A binder for this site on a DUF6152 family protein from Microvirga faces a mixed chemical problem. A short helical stretch displays an aromatic ring and small residues beside long, charged arginines, with flexible loops nearby. Covering nonpolar surface there also risks stripping water from polar groups.

Target sequence: MKYPLFGLFFSGALLTGGIAVAHHGWGSYDAARPISITSNVQRTSWENPHVTVVVSHQNKSWDAVLAPPFRMSARGLNPDLIKPGTPVQLEGYPSTRTDTEMRAERIIVGGKTYELR

The starting binder was a 124-residue nanobody: QVQLQESGGGLVQAGGSLRLSCTVSGRTSSNYNMGWFRQAAGKGREFVAAMIWSSGSTYHTDSVKGRFTISKDSAKNTMYLQMNSLKPEDTAVYYCAHEDILDVDDEEEDEVNWGQGTQVTVSS

Predicted starting complex, target first:
């Protein structure tokens, strides 16, 4: 059983089957173009299906999709560790559909690296 | 599909102990997390403890650290939560959770599966 396909939208070179206007799968992010964002958290949403943070990158607000709350917790993260104002580094891939969105495969915060995959 | 069956809940005096079990059946992968969440009446579901199944690495929320211990029996596909020194504030429905971690190259969104819940009531 799979999570609903919403939250993010499919578009890009790999969308030949029209299946995915899916939204949370890694196939919606461009794995050929890794991105690293170092910023302070502006806002955090700790909700299913994914924790998200808003960060500033290149004078724009970016939405960064992190892991689901369960995985965040299982890896030792919690809302206080990524509250607004917290310095973070996000490493992942930009969305193929939305110019100022990325999904992080890891977050560096408080001197620690947390794998989100 | 994955199916989760909790057991071990019940009524216990403050200071007492219970052990919860969660048996996983159905299709499983080699890369998944298991965990316990709880929900007190009128509150949201909160994280209690989790384990990365393959490595056995565990994490417990601060309010239960030192009192609760998550463990597993891999041969039986069963996860446990040993709850010691129980307090009335531990009263809740406890849910087993299972999360597949899907392949990074060609994945659909990861799935979280929940058990039916088992009631734990701690009387003073």
């Amino acid at each position: 059983m799979k999570y609903p396909l919403f939250g993010l939208f499919f578009s890009g070179a790999l969308l030949t089957g029209g299946i995915a206007v899916a939204h949370h799968g890694w196939g919606s992010y461009d794995a050929a173009r890794p991105i690293s964002i170092t910023s302070n958290v502006q806002r955090t949403s700790w909700e299913n299906p994914h924790v998200t943070v808003v960060v500033s990158h290149q004078n724009k607000s970016w939405d960064a999709v992190l892991a689901p709350p369960f995985r965040m917790s299982a890896r030792g993260l919690n809302p206080d560790l990524i509250k607004p104002g917290t310095p973070v580094q996000l490493e992942g891939y930009p969305s193929t559909r939305t110019d100022t969105e990325m999904r992080a495969e890891r977050i560096i915060v408080g001197g620690k690296t947390y794998e989100l995959r | 599909q994955v199916q989760l069956q909790e057991s071990g809940g019940g009524l216990v005096q403050a200071g007492g102990s219970l052990r919860l079990s969660c048996t996983v059946s159905g299709r499983t992968s080699s890369n998944y997390n298991m965990g316990w969440f709880r929900q007190a009446a009128g509150k949201g579901r909160e994280f209690v403890a989790a384990m990365i199944w393959s490595s056995g690495s565990t994490y417990h929320t601060d309010s239960v650290k030192g009192r609760f211990t998550i463990s597993k029996d891999s041969a039986k596909n069963t996860m446990y939560l040993q709850m010691n020194s129980l307090k009335p504030e531990d009263t809740a429905v406890y849910y087993c959770a299972h999360e597949d971690i899907l392949d990074v190259d060609d994945e659909e969104e990861d799935e979280v599966n929940w058990g039916q819940g088992t009631q734990v009531t701690v009387s003073s």

All structures and binding outcomes here were computational predictions, and none was measured. Residues are numbered sequentially along each chain, not by an antibody scheme, and every substitution was in the nanobody.

Initially, nanobody Asn33, Phe37, Ala97, Glu99 and Val112 surrounded target Phe70. Phe47, Ala50 and Tyr59 lay against target Ser73, Ala74 and Gly76, while Glu99 and Glu109 formed salt bridges with target Arg71 and Arg103, respectively. This design was the first running best, the one each candidate was built from and compared with.

The first candidate combined Asn33Leu, Gly35Asn, Tyr59Asp and Asp110Glu. In CDR1, Asn33 had rested on target Phe70 and Gly35 had grazed it. Tyr59 in CDR2 had covered target Gly76, and Asp110 in CDR3 had no stable partner. Predicted affinity decreased sharply. No reliable binding arrangement emerged, and no single substitution could be blamed.

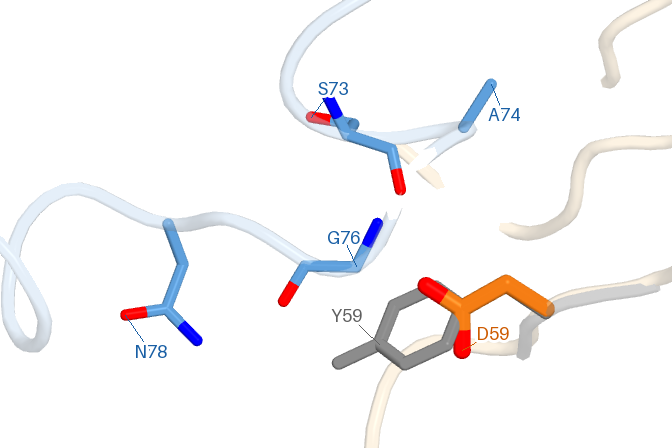
Tyr59Asp, overlaid on the earlier pose near target Ser73, Ala74, Gly76 and Asn78, with the old side chain gray, the new one orange and target residues blue. Only one of the repeated predictions is pictured each time, with dashes for its possible hydrogen bonds; the text counts only contacts that most of the models share.

Next came Ala50Leu, Glu108Lys, Glu111Asp and Val112Ile. Ala50 in CDR2 had touched target Ala74 and Val112 in CDR3 had touched Phe70, while neither glutamate held a lasting contact. The calculation strongly disfavored the set and could not place it with confidence. Crowding by leucine or the charge reversal were possible causes, but neither was isolated.

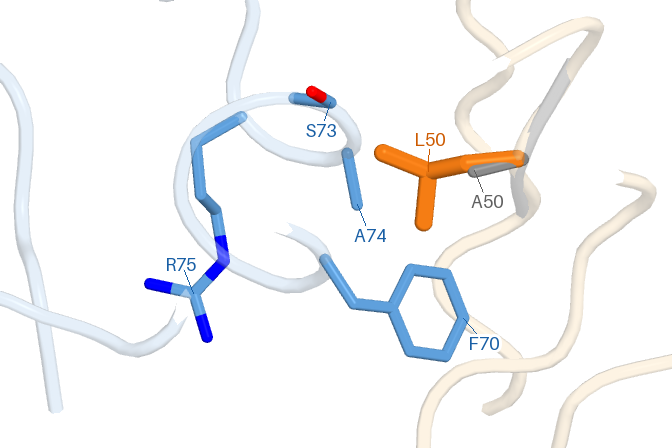
Ala50Leu, overlaid on the earlier pose beside target Phe70, Ser73, Ala74 and Arg75.

Asn33Asp alone changed the amide lying against target Phe70 into a carboxylate. Predicted affinity increased, and this candidate became the running best. Asp33 kept the ring contact and added a salt bridge to target Arg75, while nanobody Glu107 gained a backbone hydrogen bond with target Gly25. Adding a complementary charge with almost no change in shape probably explained the gain.

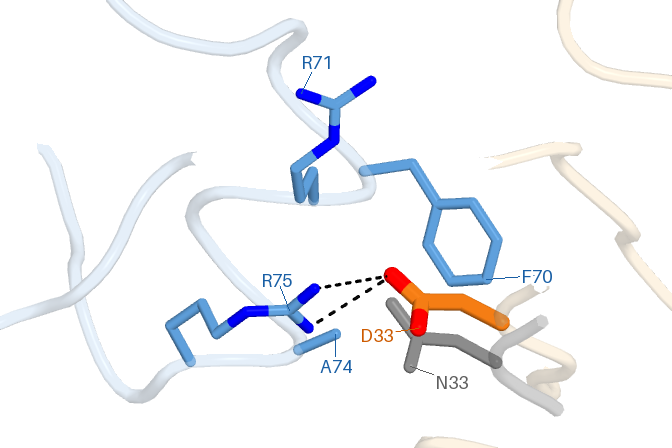
Asn33Asp with target Phe70, Arg71, Ala74 and Arg75.

Asp105Ser replaced a CDR3 residue that only brushed target Gly27. Predicted affinity was essentially unchanged, so Asp105 stayed. Serine formed a backbone-to-backbone hydrogen bond with Gly27, but such a bond may merely replace one with water.

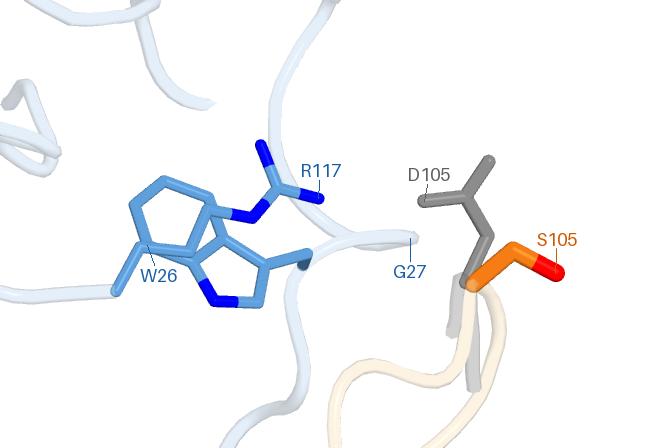
Asp105Ser near target Trp26, Gly27 and Arg117.

Gly35Arg put a long side chain where glycine had scarcely reached target Phe70. It was disfavored by the calculation. Arginine contacted target Pro68 and Phe70 and hydrogen-bonded to the Pro49 backbone, but the nanobody bound in a different pose. The original arrangement probably lacked room for it.

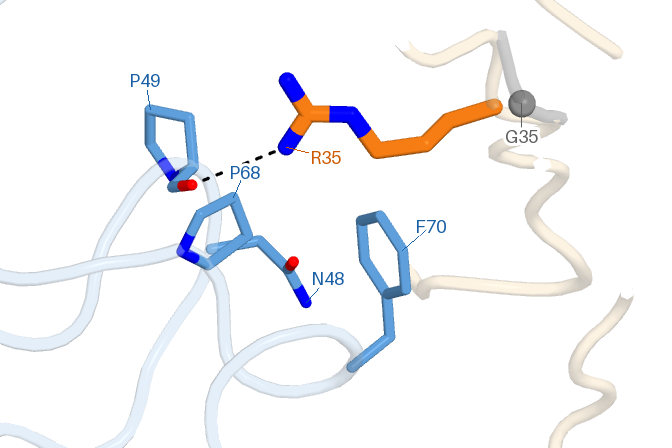
Gly35Arg near target Asn48, Pro49, Pro68 and Phe70, with the old binder overlaid on the new pose.

Glu99Lys reversed the charge of a CDR3 residue that lay against target Pro68 and Phe70 and paired with Arg71. A large decrease in predicted affinity followed, with no dependable pose. Losing the acid and placing a cation beside Arg71 were both likely costs.

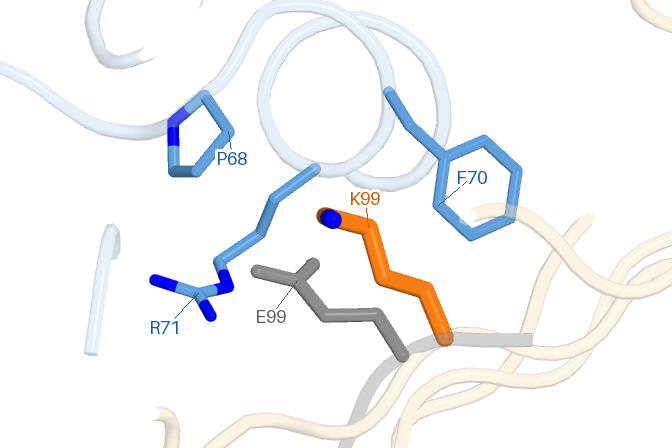
Glu99Lys with target Pro68, Phe70 and Arg71.

Asp33Ser shortened and neutralized the residue touching target Phe70 and bridging to Arg75. The calculation heavily disfavored it, and the complex became uncertain. A hydroxyl presumably could not replace the carboxylate's attraction to arginine.

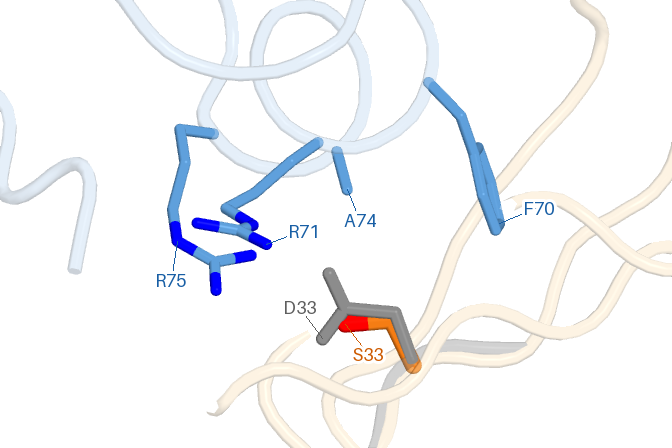
Asp33Ser, overlaid on the earlier pose beside target Phe70, Arg71, Ala74 and Arg75.

Val104Thr exchanged a methyl for a hydroxyl at a CDR3 position that skimmed target Trp26 and Gly27. Predicted affinity increased, making this the running best. Thr104 formed a backbone hydrogen bond with the Trp26 backbone, while the nanobody's Ile101 lost target Arg71 and its Glu107 lost the bond to Gly25. This exchange of contacts did not clearly explain the gain.

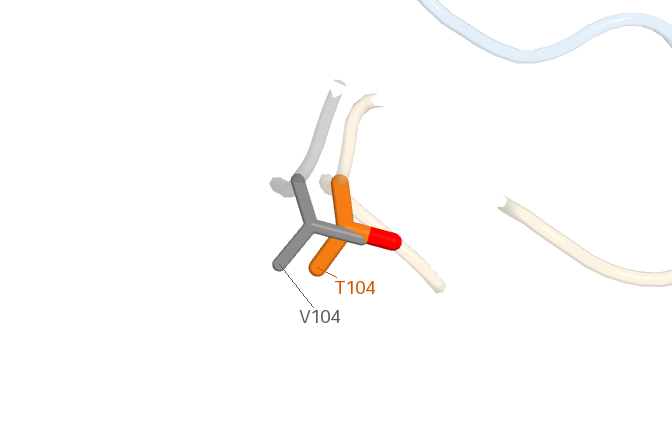
Val104Thr, with no target residue close enough to be drawn.

Another candidate joined Tyr59Gln with three CDR3 substitutions, Leu102Arg, Asp103Pro and Asp110Glu. Tyr59 had covered target Gly76, and Leu102 had grazed Arg71. Asp103 had hydrogen-bonded to target Trp26 and formed a salt bridge with Arg117, while Asp110 had lightly touched His23 and Arg71. The calculation favored the combination, and all four entered the running best.

Gln59 now spanned target Ala74, Arg75 and Gly76, whereas Arg102 had no stable partner. Pro103 lay against target Arg117 and hydrogen-bonded to it through its backbone. Glu110 reached target Pro49, hydrogen-bonded to His50 and paired with Arg103. Nanobody Ile101 regained target Arg71, and Thr104 lost its bond to Trp26. Glutamate's longer reach may have helped, but credit could not be divided, and Asp110Glu had also appeared in the disfavored first candidate.

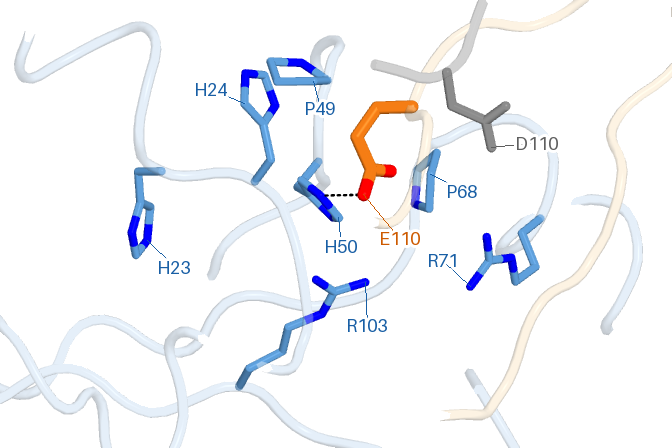
Asp110Glu among target His23, His24, Pro49, His50, Pro68, Arg71 and Arg103.

Asp33Pro, Ile52Gln, Asp106Ile and Glu107Asp were then tried together. Asp33 had contacted target Phe70 and Ala74 and paired with Arg75, which Ile52 in CDR2 also touched. The two CDR3 acids had no persistent partners. Predicted affinity decreased steeply.

In the shifted pose, Pro33 kept the packing without the salt bridge, Gln52 barely reached target Arg75, and Ile106 remained unengaged. Asp107 contacted target His24 and hydrogen-bonded to the Gly25 backbone, while Tyr32 replaced Ile101 against target Arg71. The weakened hold on Arg75 was a plausible cause, though not an isolated one.

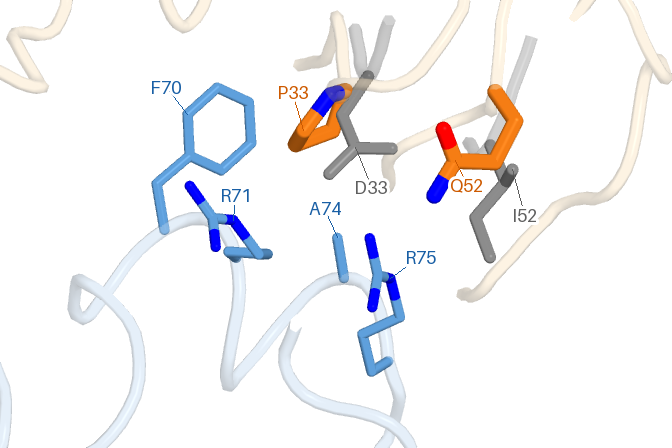
Asp33Pro and Ile52Gln with target Phe70, Arg71, Ala74 and Arg75.

Val112Ile added one carbon to a residue bordering target Phe70. The calculation showed no real preference, and valine was retained. Isoleucine touched the same ring, suggesting that either branched side chain suited this spot and that the second candidate's loss arose elsewhere.

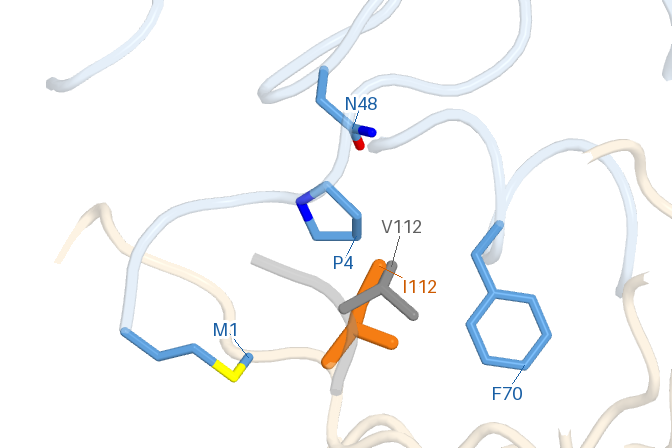
Val112Ile near target Met1, Pro4, Asn48 and Phe70.

Pro103Lys replaced the proline that rested against and hydrogen-bonded to target Arg117. Predicted affinity held about level, so proline remained. Lysine preserved both contacts, probably because the hydrogen bond came from the backbone and needed no particular side chain.

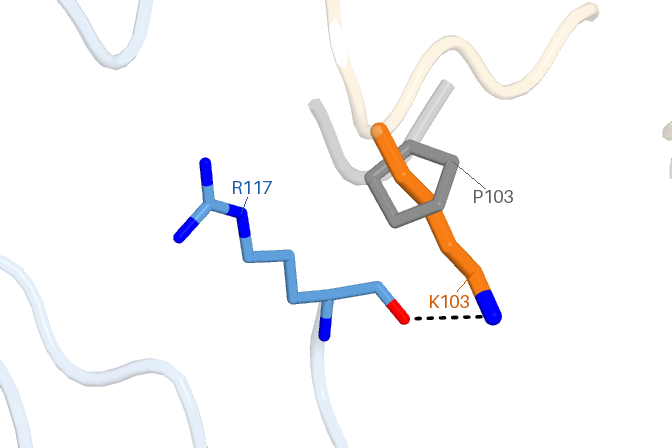
Pro103Lys beside target Arg117.

Asp33Asn restored the original amide at the position touching target Phe70 and Ala74 and pairing with Arg75. The reversion was strongly disfavored by the calculation. Asparagine kept the packing but lost the salt bridge, and nanobody Ile52 and Ile101 let go of target Arg75 and Arg71. With shape nearly constant, charge was the likeliest explanation.

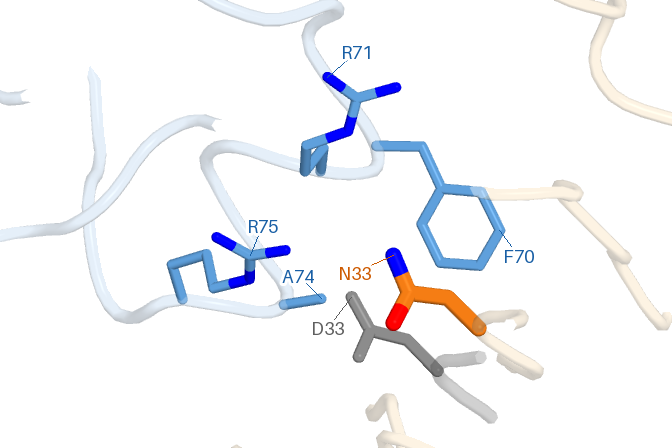
Asp33Asn with target Phe70, Arg71, Ala74 and Arg75.

Glu99Tyr put an aromatic ring in place of the acid that touched target Phe70 and paired with Arg71. Predicted affinity decreased greatly. Tyrosine lay against target Pro68, Phe70 and Arg71 but could form no salt bridge. Together with the lysine result, this suggested that the site preferred an acid to extra packing.

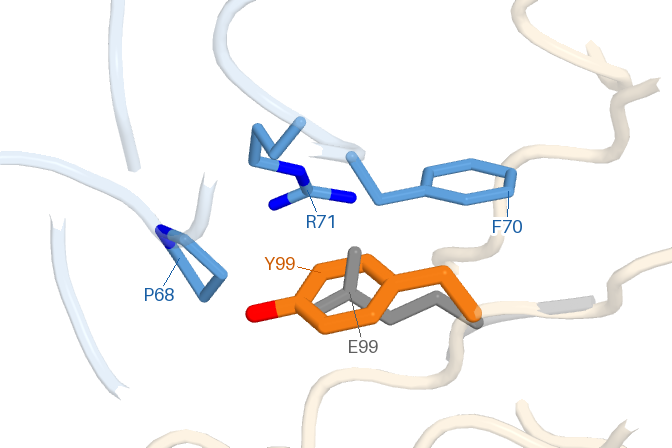
Glu99Tyr with target Pro68, Phe70 and Arg71.

Glu108His removed a CDR3 acid that by then hydrogen-bonded to target Trp26 and paired with Arg103. Predicted affinity hardly moved, and glutamate stayed. Histidine made no consistent contact, so those interactions seemed dispensable, perhaps because nanobody Glu110 could also serve target Arg103.

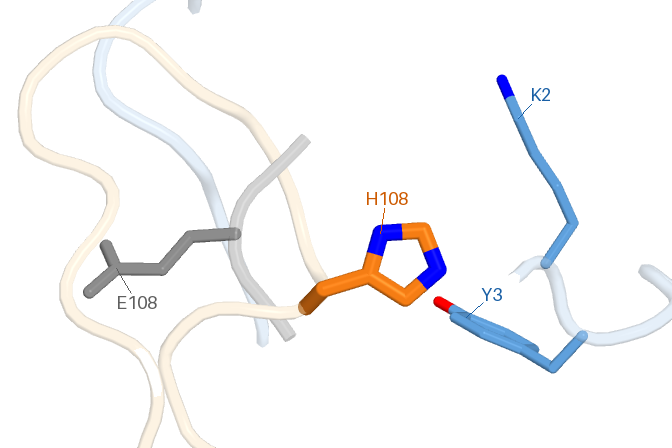
Glu108His near target Lys2 and Tyr3, with the old binder overlaid on the new pose.

Ile101Tyr enlarged a CDR3 residue resting on target Arg71. The calculation rated the two about equally, and isoleucine was kept. Tyrosine also lay against Arg71, but nanobody Glu99 lost its salt bridge. The ring may have compensated, or Glu99's charge may have mattered even without close pairing.

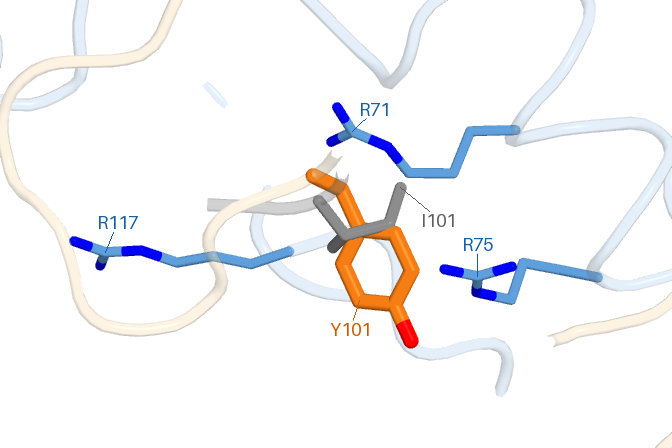
Ile101Tyr near target Arg71, Arg75 and Arg117.

A further candidate carried Asp33Val, Gly35Tyr, Ile52Val and Arg102Ser. Asp33 had touched target Phe70 and Ala74 and paired with Arg75, Gly35 had grazed Phe70, Ile52 had contacted Arg75, and Arg102 had no regular partner. Predicted affinity decreased drastically, and no credible pose was found. Removing the acid at 33 and filling position 35 both echoed earlier losses, though their shares were unknown.

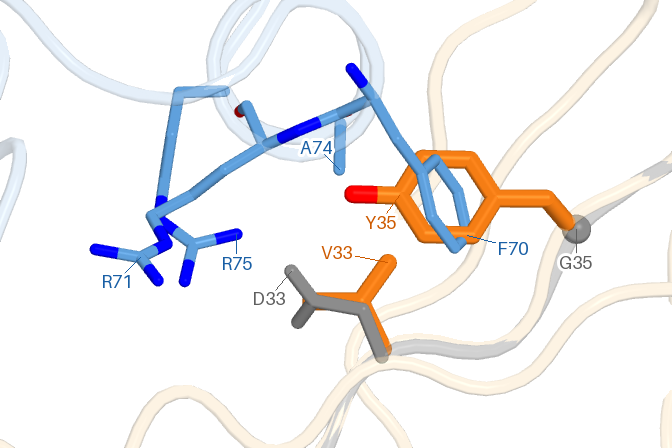
Asp33Val and Gly35Tyr, overlaid on the earlier pose beside target Phe70, Arg71, Ala74 and Arg75.

The best design overall carried Asn33Asp, Tyr59Gln, Leu102Arg, Asp103Pro, Val104Thr and Asp110Glu. Its interface was modelled with confidence, and its predicted affinity was far above that of the start.

Final sequence: QVQLQESGGGLVQAGGSLRLSCTVSGRTSSNYDMGWFRQAAGKGREFVAAMIWSSGSTQHTDSVKGRFTISKDSAKNTMYLQMNSLKPEDTAVYYCAHEDIRPTDDEEEEEVNWGQGTQVTVSS

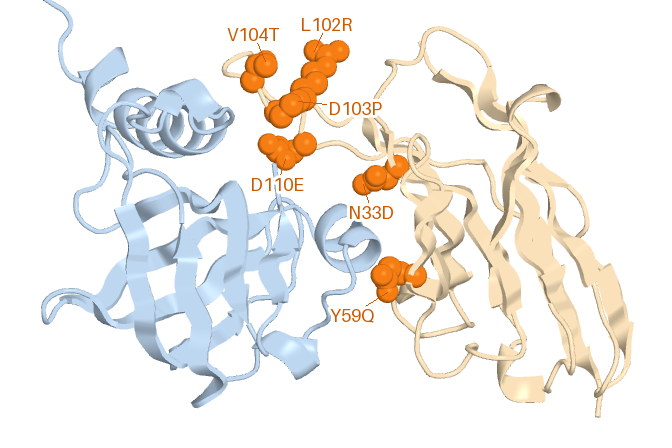
The final complex, with the target pale blue, the nanobody pale orange and side chains differing from the start as orange spheres.

Overall, the predictions favored a nonpolar surround for target Phe70, supplied by nanobody Phe37, Ala97 and valine or isoleucine at 112, with acids facing the neighboring arginines. The clearest preferences were Asp33 for target Arg75 and Glu99 for target Arg71. Nanobody Phe47, Ala50, Ile52, Gln59 and Ile101 completed the packing along this stretch, although most were never varied alone.

At the periphery, the favored design had Thr104 and used Glu110 to reach target His50 and Arg103, while nanobody positions 103, 105 and 108 tolerated the replacements tried singly. The predictions argued against removing either central acid or putting bulk at Gly35, and extra contacts did not make up for either change.